# An antibody Fv against the Brassica kinase BSK

The starting design is an antibody Fv that sits across a largely helical surface of the serine/threonine-protein kinase BSK from Brassica. All structures and binding effects described here are computed predictions, and none has been measured.

Target sequence: MNLCRRKNKSTDSFEEWMEEVKDIQEVRKHGDQAFLEQDFETAIHCYSQFIDSRRTVYPSVYARRSLCYLFCNQPDRALYDGMIAQEVFPDWPTAFYLQSVALYIQIKYDHLILLIL

Starting design: VH: DVQLQESGPSLVKPSQTLSLTCSVTGDSITRRTWSWIRKFPGNRLEYMGYVTLLSYSGYNPSLKSRISITRDTSKNQYYLDLNSVTTEDTATYYCANLFGSYWGQGTLVTVSA VL: DIVLTQSPATLSVTPGNSVSLSCRASQSVGRWLHWYQQKSHESPRLLIKYASERVSGIPSRFRGRGRGTRFRLSINSVETEDFGMYFCQQLYEPPTTFGGGTKLEIK

Numbering is sequential along each chain and follows no antibody scheme. Binder residues are marked VH or VL; unmarked residues belong to the target.

VH T33, Y50 and L98 surround target M83, while VH L53, L54 and Y56 cover a mostly hydrophobic patch of target L79, F96, Q99 and L103. VH R31 and R32 form salt bridges with target D91 and E87, respectively. VL L91 and P94 meet target Y80, VL W32 rests against target I51, Y62 and I84, and VL R31 lies along the loop bearing target R54 and R55.

Each mutant is built on and compared with the baseline, the best design so far.

## The VL contacts at Y80 and R54

VL R31N + L91P leaves predicted affinity about the same. VL N31 keeps the hydrogen bond to the R54 backbone and adds a backbone bond to D52, shedding both the arginine's packing and its like-charge approach to R55. VL P91 preserves the backbone bond to Y80. Neither substitution is kept.

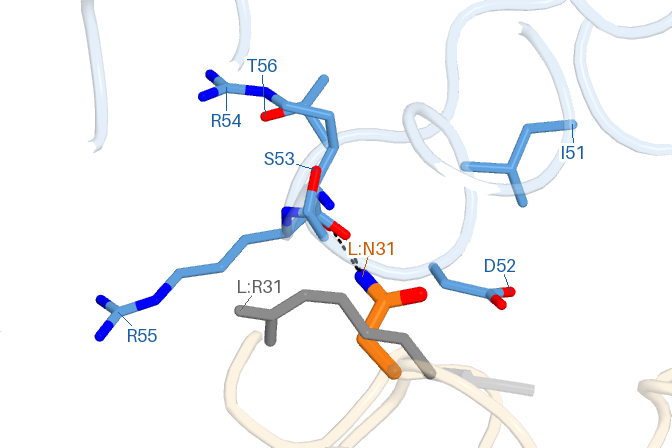
VL R31N beside target residues I51 to T56, with the old side chain gray, the new one orange and the target's residues blue. The close-ups each come from a single predicted structure, whose polar contacts are dashed; the description keeps to bonds found in a majority of the models.

VL L91K is predicted to impair binding severely. The leucine bonds to Y80 through its backbone, but the mutant cannot be placed reliably on the target. One possible reason is the cost of bringing a charge into this part of the interface.

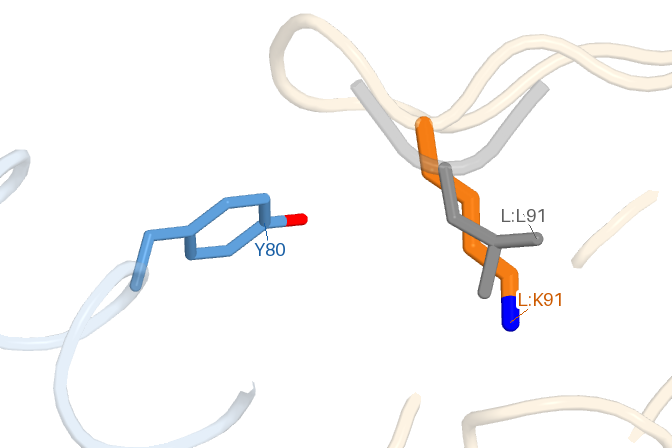
VL L91K beside target Y80.

With VL L91G, the score is essentially unchanged and the baseline stands. The backbone bond to Y80 survives, VL R31 gains packing against D52, and VL E93 loses its salt bridge to R77. The leucine side chain thus appears dispensable.

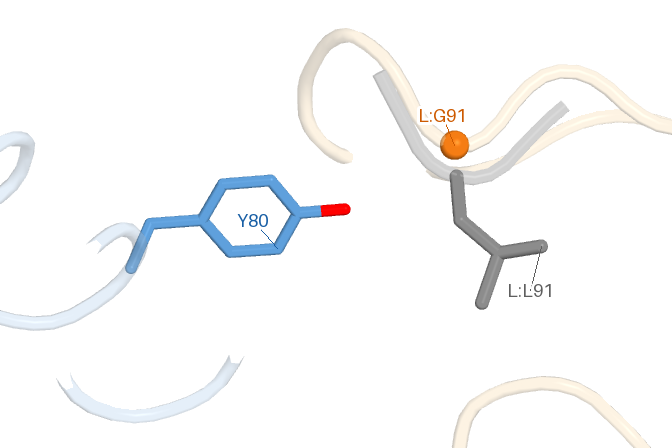
VL L91G with target Y80.

## The hydrophobic patch and the VL flank

VH Y56F + VL Y92L is expected to hurt. In the baseline, VH Y56 lies against L79 and L103, whereas VL Y92 only grazes D52 and Y80. The mutant yields no dependable structure, so contacts cannot show which substitution is responsible.

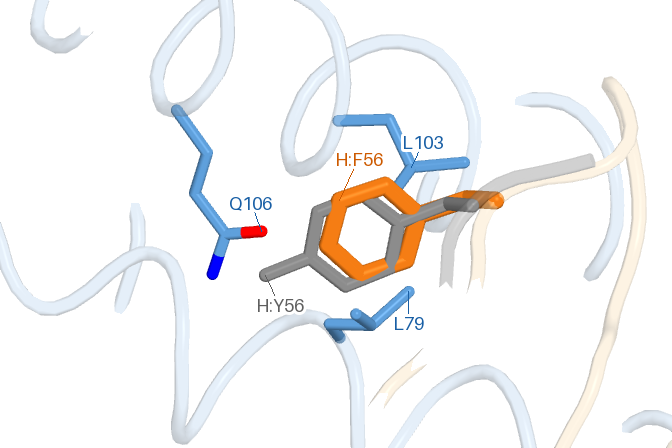
VH Y56F near target L79, L103 and Q106.

Predicted affinity falls steeply for VH T33S + VH Y56F + VL G30S. The original VH residues cover M83, L79 and L103, and VL G30 brushes D52; the new arrangement is uncertain. VH Y56F recurs from the previous mutant, which casts suspicion on losing the hydroxyl without isolating that effect.

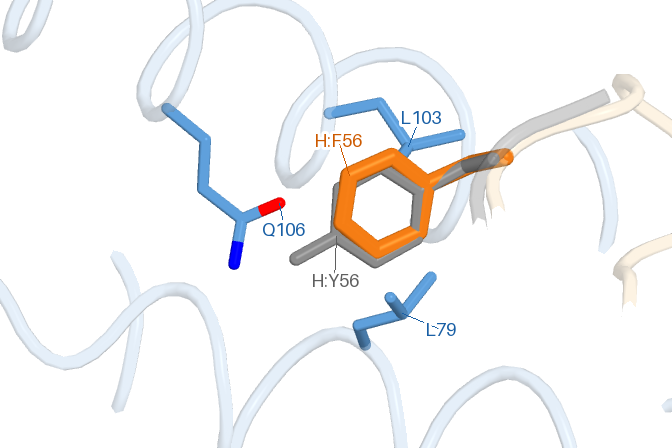
VH Y56F with target L79, L103 and Q106.

VH L54N + VL R31N + VL W32R is inferior by the score. It replaces a leucine lying on L103, an arginine along R54 and R55, and a tryptophan that touches I51 and I84 and hydrogen-bonds to Y62. Polar replacements may suit the hydrophobic sites poorly, although no reliable pose is available to confirm this.

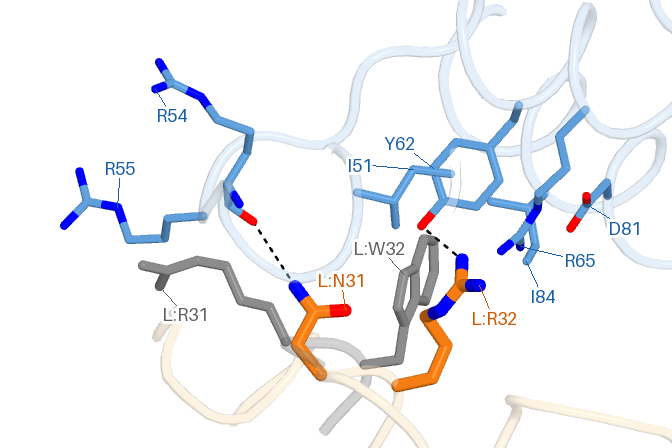
VL R31N and VL W32R among target I51, R54, R55, Y62 and I84.

VH T52I is predicted to improve binding and becomes the baseline. Threonine only skims M83 and Q99, whereas isoleucine packs against L79, M83 and L103, plausibly filling a hydrophobic space. Nearby, VH T30 gains a backbone bond to Q86 and VH R31 reaches P90. The gain comes despite lost contacts between VH L53 and F96, VH L98 and M83, and VL E93 and R77, the second of each pair being the target's.

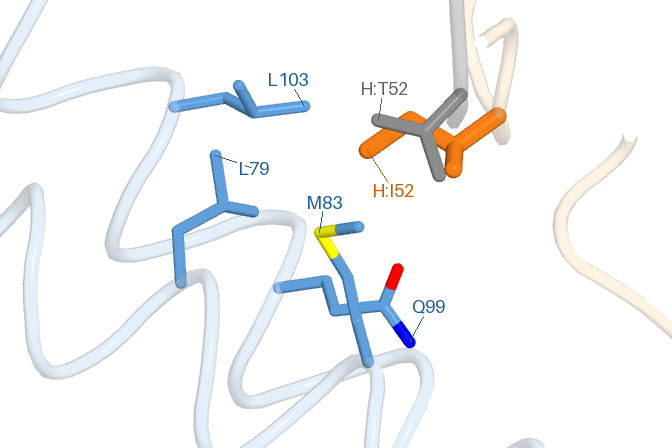
VH T52I among target L79, M83, Q99 and L103.

VL E53Q makes no appreciable difference to predicted affinity and is set aside. The glutamate is only in marginal contact with R55, and the glutamine finds no stable partner, suggesting that this negative charge contributes little.

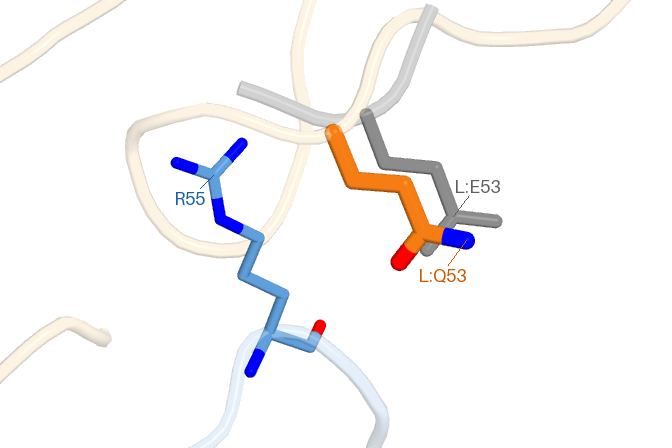
VL E53Q near target R55.

VH Y50M + I52V + L53F is expected to hurt badly. The replaced residues together cover L79, M83, Q99 and L103, and the mutant has no well-defined binding mode. Since all the replacements are hydrophobic, shape probably matters here as well as nonpolar character.

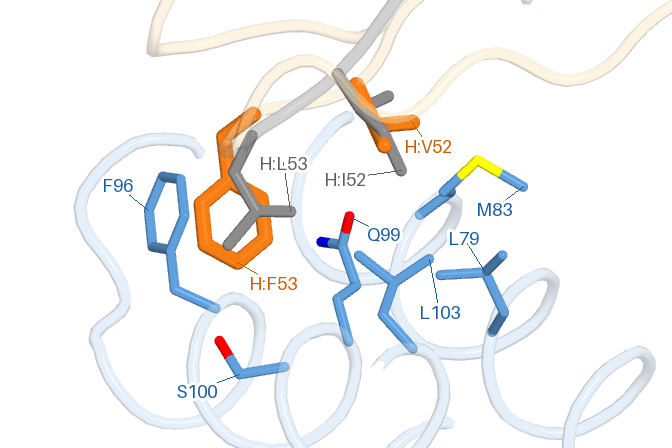
VH L53F and VH I52V facing target L79, M83, F96, Q99, S100 and L103.

## Around the helix from Y80 to E87

Predicted affinity rises with VH T33I + VL E53Q, and both are carried forward. VH I33 keeps the M83 contact and backbone bond to E87 while adding packing against Q86 and E87. VH L53 regains F96, and VH L98 packs against E87. VL Q53 hardly reaches R55 and is neutral alone on the same baseline, so the larger side chain at VH 33 probably supplies the gain.

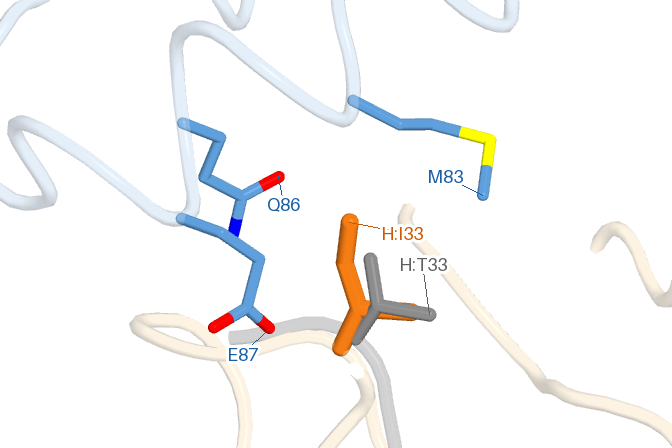
VH T33I against target M83, Q86 and E87.

VH G100A + VL W32L + VL T96L is superior by the score and becomes the baseline. VL L96 packs against Y80, where threonine has no lasting contact. VL L32 gives up the tryptophan's hydrogen bond to Y62 and most of its packing, and VH 100 has no stable target contact in either form. Elsewhere, VH L53 gains S100 and VH L98 regains M83, while VH T30 and I33 lose backbone bonds and VH F99 leaves V88. Better cover of Y80 is a plausible explanation, but no substitution is tested alone.

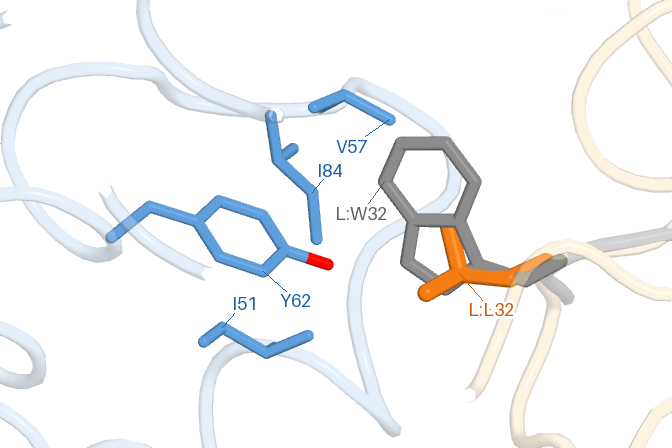
VL W32L near target I51, V57, Y62 and I84.

## The target loops at D91 and R55

VH R31P + VL Y50V + VL L91D is predicted to impair binding greatly. VH P31 keeps the backbone bond to Q86 and touches F96, but loses P90 and the D91 salt bridge. VL V50 retains V57 and adds R55, while VL D91 still bonds to Y80. The missing salt bridge or the new charge near Y80 could each contribute.

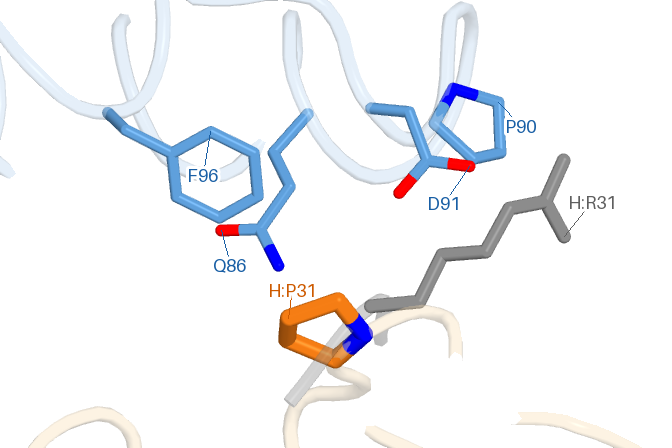
VH R31P beside target Q86, P90, D91 and F96.

For VL R31S + L32F + S52D, predicted affinity falls. VL S31 loses the arginine's hydrogen bonds to the target D52 and R54 backbones, along with its packing. VL F32 gains I51, and VL D52 loses the serine's faint contact with R55. The added aromatic packing may be too little to offset a looser hold on the loop.

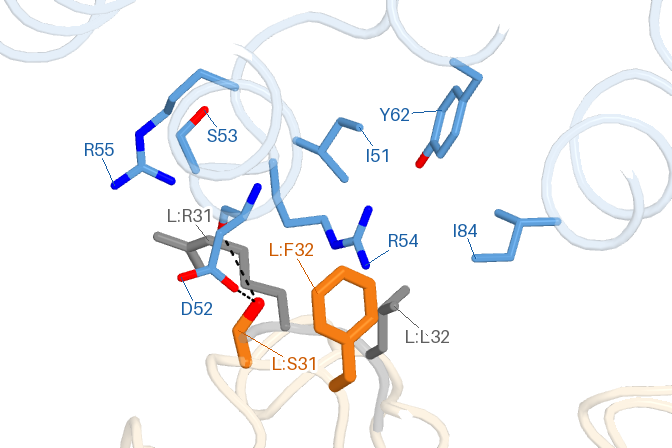
VL R31S and VL L32F with target I51 to R55, Y62 and I84.

VH L98R + VL R31W is far inferior by the score. VL W31 preserves the loop contacts and removes the like charge near R55. VH R98 trades packing on E87 for packing and a hydrogen bond at Y80. VH I33 gains E87, but VH R31, I52 and L53 lose target P90, L79 and S100, respectively. A long, charged residue in the center may unsettle VH, though the tryptophan cannot be excluded.

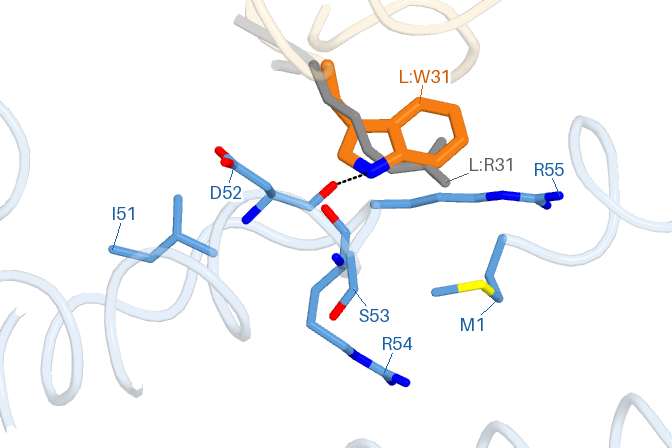
VL R31W near target M1 and I51 to R55.

VH R31H + VL L32W is expected to hurt. Histidine holds the backbone bond to Q86 but gives up P90 and the D91 salt bridge. The restored tryptophan packs against I51, Y62 and I84, while VH L53 loses S100. The result fits a role for the salt bridge, although a cost of bulk at VL 32 is also possible.

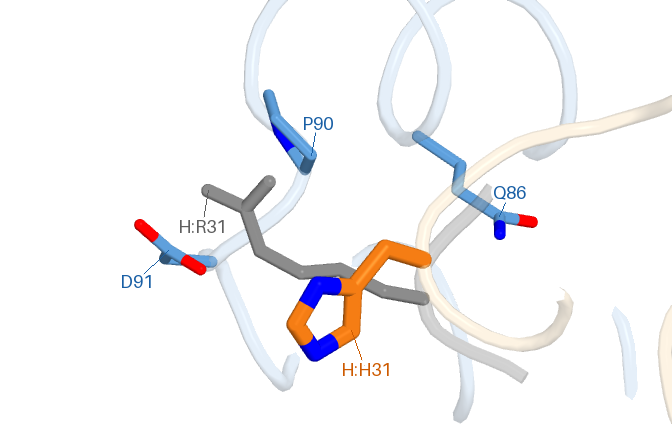
VH R31H beside target Q86, P90 and D91.

Predicted affinity falls sharply with VH Y56D + VL S52Y + VL Q53W. Both new VL aromatics pack against R55, with VL Y52 adding a hydrogen bond and VL W53 keeping one. VH D56 loses the tyrosine's contact with L103, and VH L53 leaves S100. A carboxylate at the hydrophobic patch likely costs more than the loop contacts return.

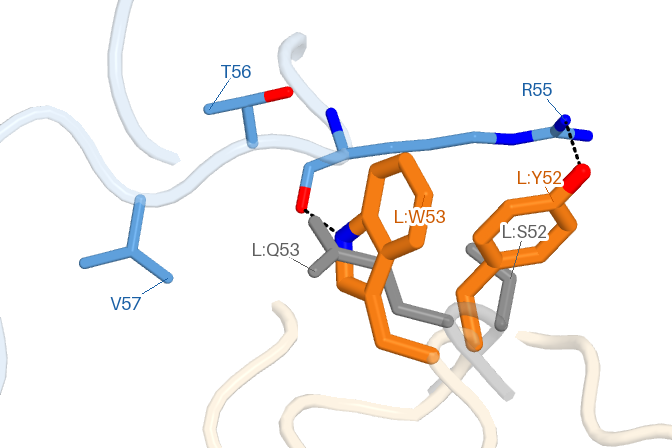
VL Q53W and VL S52Y along target R55, T56 and V57.

## The interface as a whole

The best design carries VH T33I + T52I + G100A and VL W32L + E53Q + T96L. It is far superior to the start by the score, and its interface is predicted with confidence.

Final design: VH: DVQLQESGPSLVKPSQTLSLTCSVTGDSITRRIWSWIRKFPGNRLEYMGYVILLSYSGYNPSLKSRISITRDTSKNQYYLDLNSVTTEDTATYYCANLFASYWGQGTLVTVSA VL: DIVLTQSPATLSVTPGNSVSLSCRASQSVGRLLHWYQQKSHESPRLLIKYASQRVSGIPSRFRGRGRGTRFRLSINSVETEDFGMYFCQQLYEPPLTFGGGTKLEIK

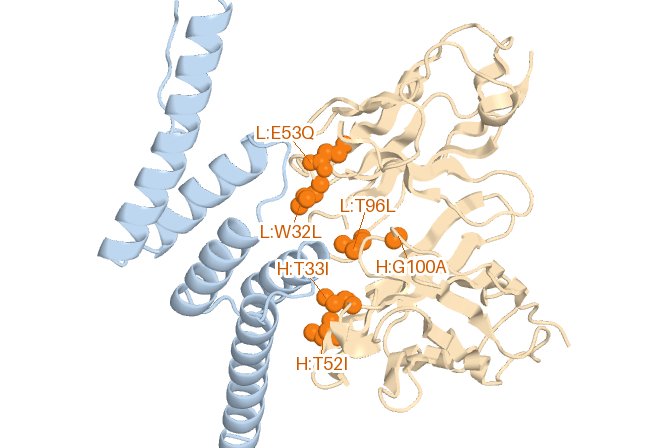
The final complex, with the target pale blue, the binder pale orange and side chains that differ from the start as orange spheres.

The predictions favor well-fitted hydrophobic side chains around target L79, Y80 and M83. The clearest evidence supports isoleucine at VH 52, followed by isoleucine at VH 33. Leucine at VL 96 covers Y80, but is supported only together with VL L32 and VH A100. VH Y50, L53, Y56, L98 and F99 complete the nonpolar surface.

Around this core, the favored design keeps VH R31 paired with target D91, VH N97 hydrogen-bonded to target E87, and VL R31 bonded to the target loop backbone, a role asparagine also appears able to fill. VL 91 binds through its backbone and tolerates uncharged residues as different as leucine, glycine and proline.

The predictions argue against charge at VL 91, VH 56 or VH 98, against replacing VH R31 or Y56, and against reshaping VH 50, 52 and 53 together. Apart from VL L91K, these cautions rest on combined substitutions. Extra contacts at target R55 are not expected to make up for disrupting the VH side of the interface.